The surface that this nanobody covered on its target, a DUF4440 domain-containing protein from Burkholderia, was mostly helical, with hydrophobic side chains lying among charged and polar ones. Every structure and binding outcome described here was computed rather than measured.

Target sequence: MKPRFTLTQMRDVWLDAYRHADVEQLDFVASPHFFIQHENRIRTKTQYLARMRSLAADRASGTPRVAYRDEAMQIVEHGQWATISGVGSVRKDRAIDSRFDFLELWCINDARWRITALCYEHKEIDAHRPP

Starting nanobody, numbered sequentially along the chain: EVQLVESGGGLVQAGGSLRLSCAASGSTSSFFLVRWYRQAPGKQRELVASIIVDEFTRYVDSVKGRFTISRDNAENTLYLQMNSLKPEDTAVYYCWDKGSGGSGKDYWGQGTQVTVSS

Modelled complex:
């Protein structure tokens, strides 16, 4: 089954939704079976979207947009599924606020790339690391 | 480089209608993730409507049922049909397109003024 949009296109939709806490757009890209793991905690799609709704409400109160960027990234495609792994960071005021190793699992479902799992772990913040 | 040009703004009485257009040109002009935003004087720019071509549309609650985002495939033009306009819809309306290509840049139009008189 050949997807209408590329993996990179759909990941751009996912990252855009994350940056803006756009819950409906996150729901659109995420698999019904999506889960996210951080350290020793797993959140289901429902739990993750509920958390993002809370962030969206705070954003209406002036919470700033998330300034996420990929620092390093590798994509490995296997036809009907792919992994995207690397290092990401969120910035606040010209400084890195957080960095993390991540792994994303993407699968084709109903002719669309959907994110199926996200695992991430925080890294030590190196204040002297060049951008 | 993509250039976005909005048109169709103007002055209209409350209860009236306007149709905004957003035309894209440049080296990559295929709309993929597109939004309309608006900004009233002294306020933050806010989302109005989003479209992922033929897959997903989203509207902010304040415009649901009144505004419709659409695309003309032959003209590579996006539209925002605004019906039952209210004075609180007064703002500069911007078209936004998520760049596709290696740059990853977002593209903004210059904006078109919509003024709704009571």

In the nanobody's first binding loop, CDR1, Phe32 rested on target Phe5, Gln9 and Val13, while Arg35 paired with target Asp16. CDR2 covered target Phe28 and made salt bridges nearby, and CDR3 reached target Asp12. Each design was made from, and compared with, the best so far, called the parent.

Changing arginine 58 to lysine in CDR2 left predicted binding essentially unchanged. Lysine kept the positive charge and the salt bridges to target Asp22 and Glu24. The starting nanobody remained the parent.

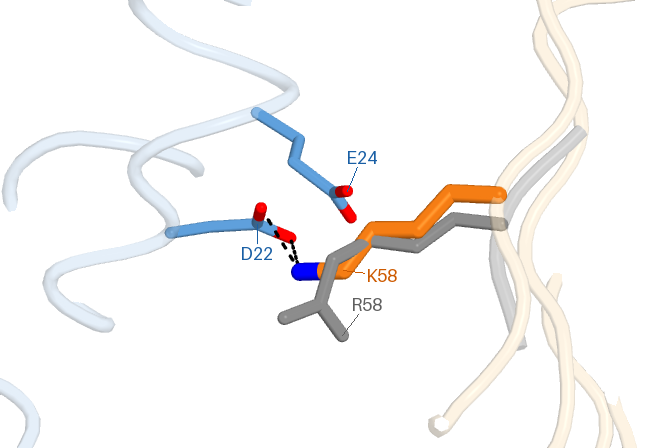
Arginine 58 to lysine beside target Asp22 and Glu24, with the old side chain gray, the new one orange and target residues blue. The close-ups each come from a single predicted structure, whose polar contacts are dashed; the text follows the consensus of the predictions, so the two can differ.

With phenylalanine 32 changed to leucine, aspartate 54 to phenylalanine and glycine 99 to tyrosine, the nanobody was predicted to bind worse. Leu32 kept the same partners, but Phe54 gave up the salt bridge to target Arg4, Tyr99 found no lasting contact, and the pose shifted. The lost charge pair may have contributed. The changes were dropped.

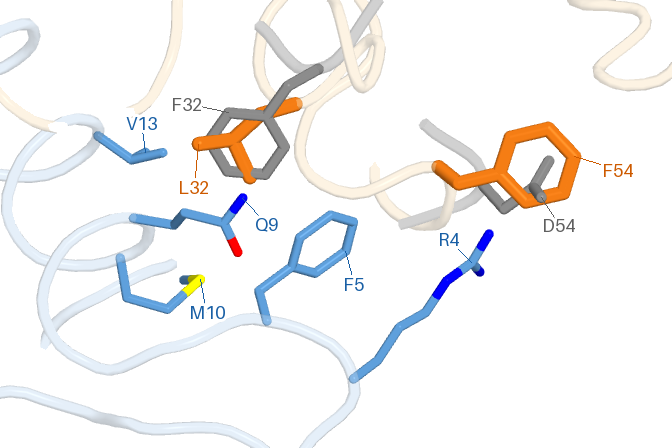
Phenylalanine 32 to leucine and aspartate 54 to phenylalanine, with target Arg4, Phe5, Gln9 and Val13.

Arginine 58 to asparagine made little difference to predicted binding and was not kept. Asn58 still touched target Glu24 but formed no salt bridges, suggesting that those of Arg58 contributed little in this parent.

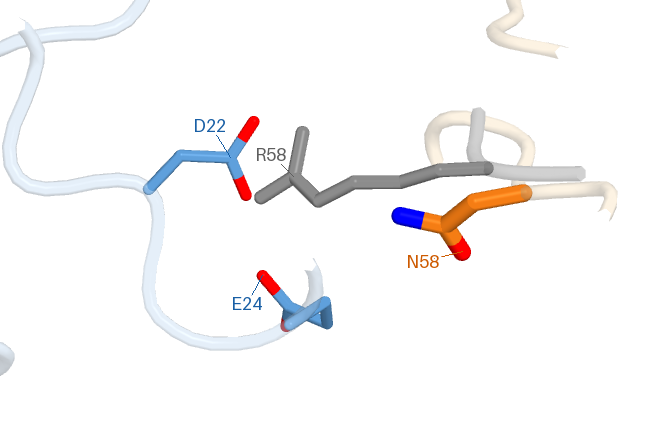
Arginine 58 to asparagine, with target Asp22 and Glu24.

Aspartate 54 to asparagine, combined with phenylalanine 56 to valine, reduced predicted binding and was set aside. Asp54 had paired with target Arg4, and Phe56 had covered target Glu24, Gln25 and Phe28. The new design could not be placed reliably; the loss of either charge or bulk might explain why.

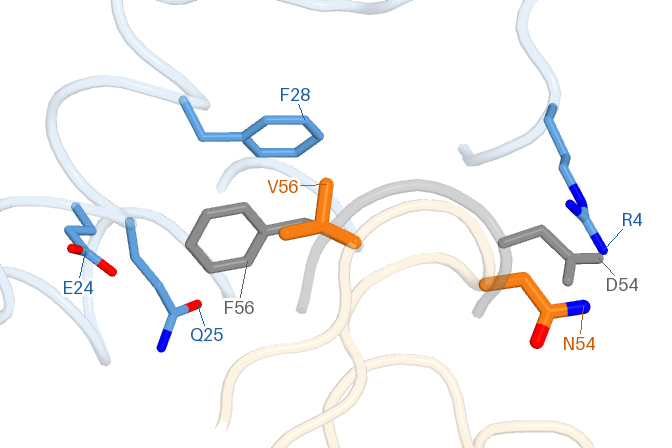
Aspartate 54 to asparagine and phenylalanine 56 to valine, with target Arg4, Glu24, Gln25 and Phe28.

Phenylalanine 56 to leucine, combined with arginine 58 to lysine, improved predicted binding. Leu56 released target Gln25 but held Glu24 and Phe28, and Lys58 kept the salt bridges. The pose shifted, bringing binder Val53 against target Met10 and Phe28. Because Lys58 alone had been neutral, leucine probably made the difference, perhaps by letting CDR2 settle onto these hydrophobic residues. This design became the parent.

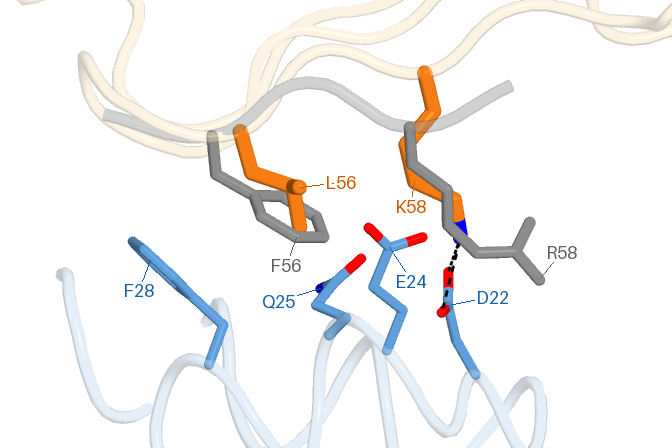
Phenylalanine 56 to leucine and arginine 58 to lysine, with target Asp22, Glu24, Gln25 and Phe28.

A design changing serine 30 to asparagine, valine 53 to alanine and threonine 57 to isoleucine was predicted to bind better. Asn30 in CDR1 retained a hydrogen bond to target Gln9, adding a backbone hydrogen bond to Arg4 and contact with Phe5. Ala53 still met target Phe5, Met10 and Phe28, while Ile57 stayed off the interface. The new contacts pointed to Asn30, although its effect was not isolated. All three changes were carried forward.

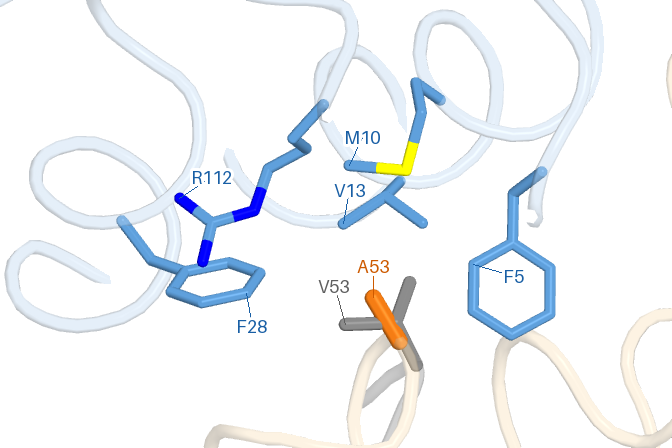
Valine 53 to alanine, with target Phe5, Met10, Val13 and Phe28.

Changing arginine 35 to aspartate, lysine 98 to serine and glycine 102 to serine made the nanobody far less likely to bind, by the model. No dependable pose emerged. Lys98 and Gly102 had contacted target Asp12, and Arg35 had paired with target Asp16, which would plausibly repel an aspartate. The parent stood.

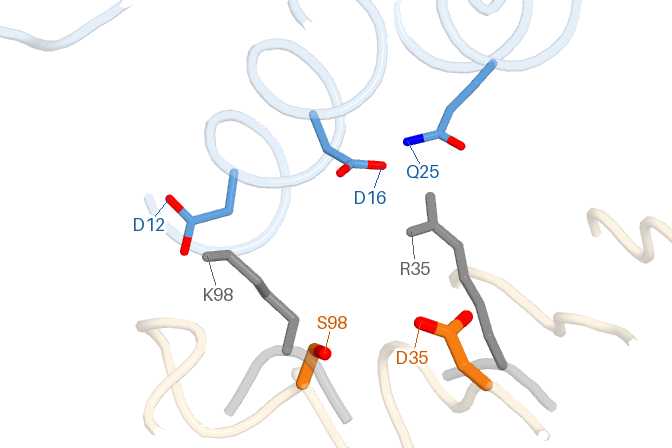
Arginine 35 to aspartate and lysine 98 to serine, with target Asp12, Asp16 and Gln25.

Glycine 101 to arginine, in CDR3, reduced predicted binding and was discarded. Glycine had grazed target Thr8, Gln9 and Asp12. Arginine found no stable partner, and neighboring Gly102 lost its backbone hydrogen bond to target Asp12.

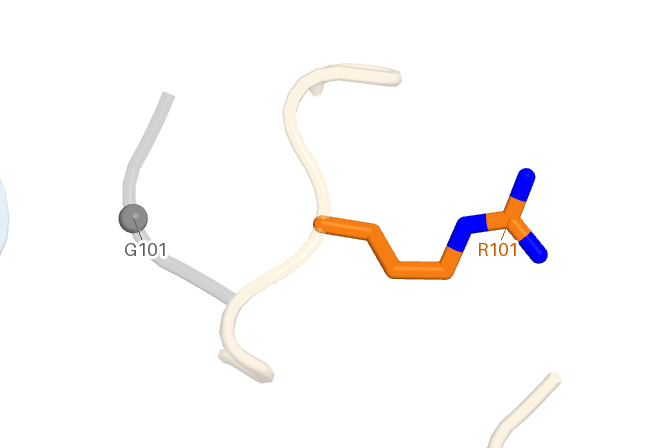
Glycine 101 to arginine, with the old binder laid onto the new pose.

When glycine 101 was changed to glutamine, predicted binding was also reduced. Gln101 only brushed the target, and binder Asn30 lost its hold on target Arg4, Phe5 and Gln9. Both replacements suggested that glycine's small size or flexibility suited this position, and it stayed.

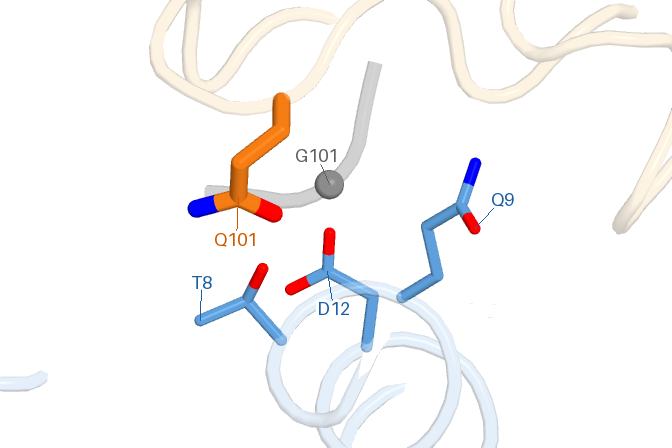
Glycine 101 to glutamine, with target Thr8, Gln9 and Asp12.

Asparagine 30 to arginine gave a design predicted to bind worse. The hydrogen bonds to target Arg4 and Gln9 disappeared, leaving only glancing contact with Arg4 and Phe5. A long, positive side chain apparently fitted less well than the compact amide, which was retained.

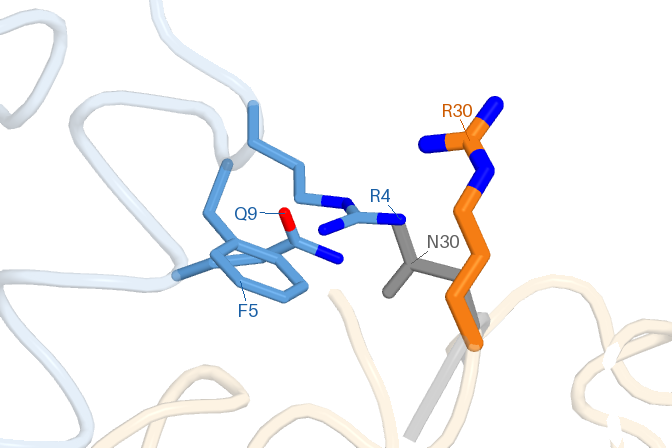
Asparagine 30 to arginine, with target Arg4, Phe5 and Gln9.

Together, isoleucine 52 to threonine, lysine 58 to leucine and glycine 102 to isoleucine greatly reduced predicted binding and were dropped. The pose became uncertain. Possible causes included weaker packing where Ile52 had met target Gln25 and Phe28, the missing Lys58 salt bridges, and crowding where Gly102 had approached target Asp12.

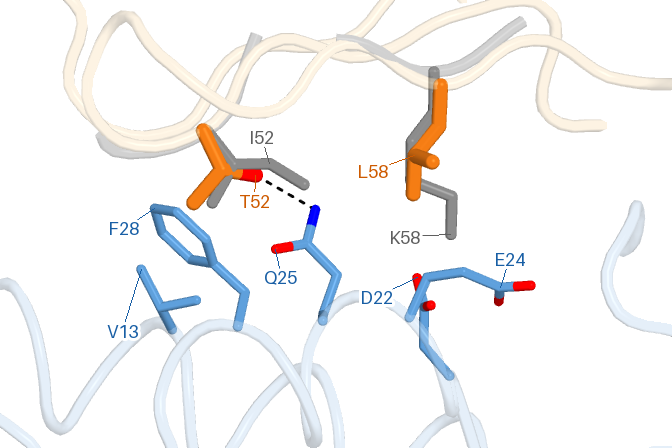
Isoleucine 52 to threonine and lysine 58 to leucine, with target Asp22, Glu24, Gln25 and Phe28.

Phenylalanine 32 to valine gave a design predicted to bind better, and it became the parent. Valine kept contact with target Phe5, Gln9 and Val13 but no longer reached Asp12. Binder Asn30 traded its earlier hydrogen bonds for a backbone bond to target Gln9. A smaller hydrophobic group may have fitted more easily, though the contacts did not clearly explain the gain.

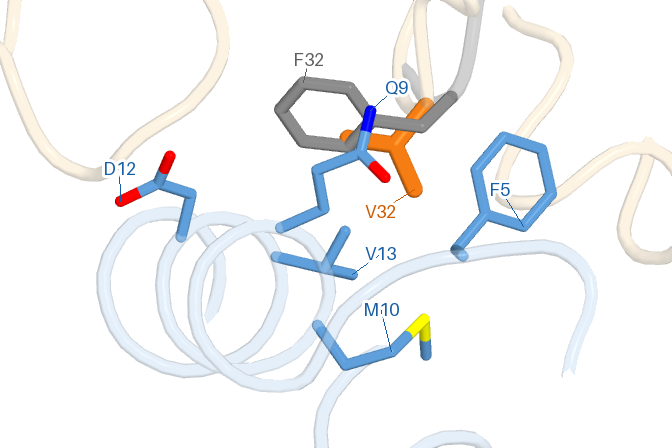
Phenylalanine 32 to valine, with target Phe5, Gln9, Asp12 and Val13.

After isoleucine 52 was changed to threonine, aspartate 54 to glutamate and leucine 56 to threonine, predicted binding was sharply reduced. The design had no reliable pose and was discarded. Ile52 and Leu56 had both rested on target Phe28, so polar threonines probably suited that ring poorly. The longer Glu54 might also have disturbed the pairing with target Arg4.

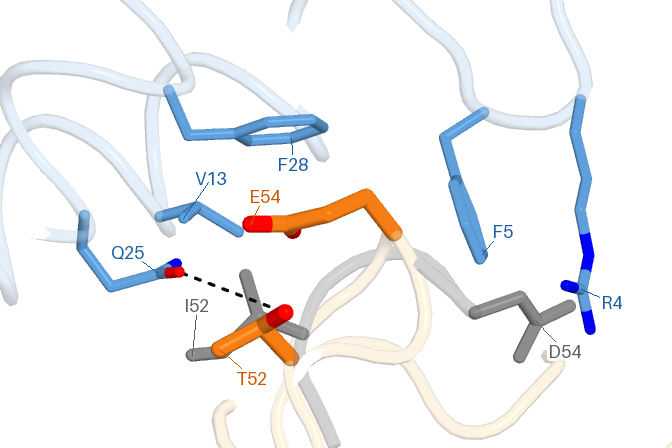
Isoleucine 52 to threonine and aspartate 54 to glutamate, with target Arg4, Phe5, Val13 and Phe28.

Glycine 99 to tryptophan in CDR3 made binding less likely, by the model, and was not kept. For all its bulk, tryptophan merely skimmed target Asp12, as glycine had. Binder Asn30 meanwhile lost contact with target Phe5 and altered its bonding to Gln9.

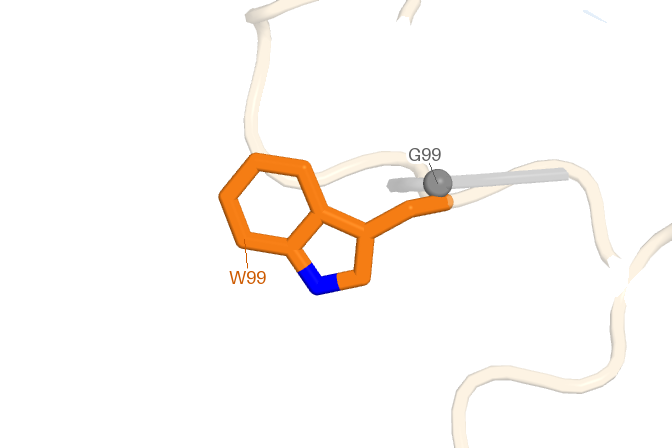
Glycine 99 to tryptophan, with no target residue close enough to draw.

Returning asparagine 30 to serine while changing alanine 53 to leucine reduced predicted binding. Ser30 made no persistent contact. Leu53 additionally reached target Val13, but binder Val32 lost that partner and binder Asp54 left target Phe5, hinting at crowding. The parent was retained.

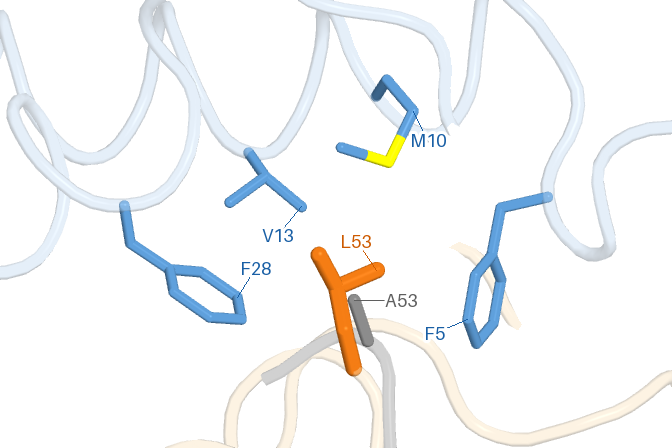
Alanine 53 to leucine, with target Phe5, Met10, Val13 and Phe28.

With glutamate 55 changed to arginine and glycine 102 to glutamate, predicted binding was about the same. Arg55 stayed on target Phe28 and replaced the salt bridge to Arg112 with one to Asp110, while Glu102 lost the backbone hydrogen bond to target Asp12. Gains and losses may have cancelled, and neither change was kept.

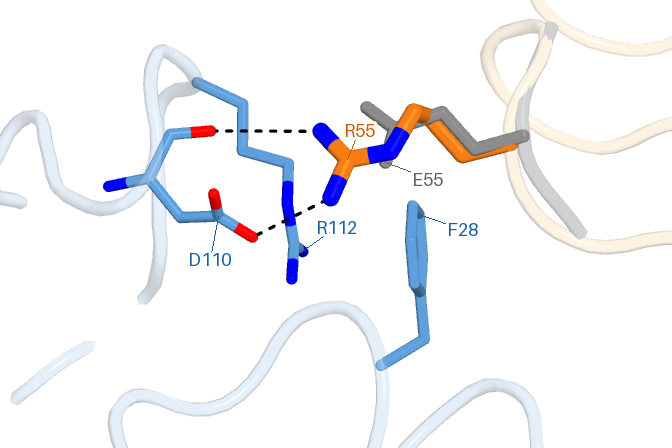
Glutamate 55 to arginine, with target Phe28, Asp110 and Arg112.

The best design overall was the one that introduced Val32, also carrying Asn30, Ala53, Leu56, Ile57 and Lys58. It was predicted to bind far better than the starting nanobody, with a confidently modelled interface.

Its sequence: EVQLVESGGGLVQAGGSLRLSCAASGSTSNFVLVRWYRQAPGKQRELVASIIADELIKYVDSVKGRFTISRDNAENTLYLQMNSLKPEDTAVYYCWDKGSGGSGKDYWGQGTQVTVSS

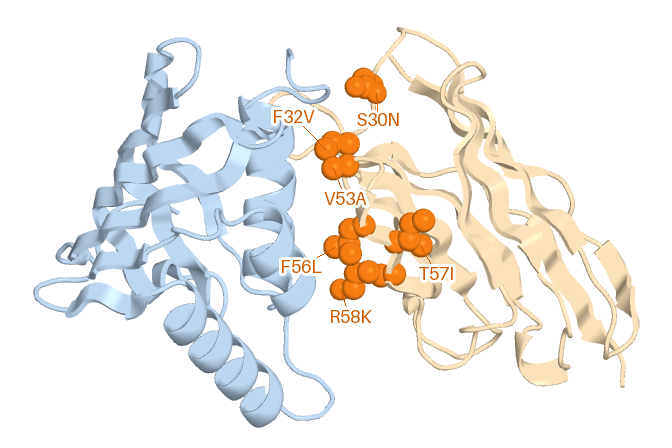
The whole complex, with the target pale blue, the binder pale orange and side chains that differ from the start as orange spheres.

The predictions favored a binder that covered target Phe5, Met10, Val13 and Phe28 with compact hydrophobic side chains: Val32, Ile52, Ala53 and Leu56. Around these, they favored a short polar residue at binder position 30, a positive charge at 35 facing target Asp16, and a negative charge at 54 facing target Arg4, although neither charge was tested alone. Binder positions 55 and 58 appeared more tolerant. The changes to avoid were large replacements for the binder's Gly99, Gly101 and Asn30 and, judging only from combined changes, extra bulk at 53 or polar side chains at 52 and 56.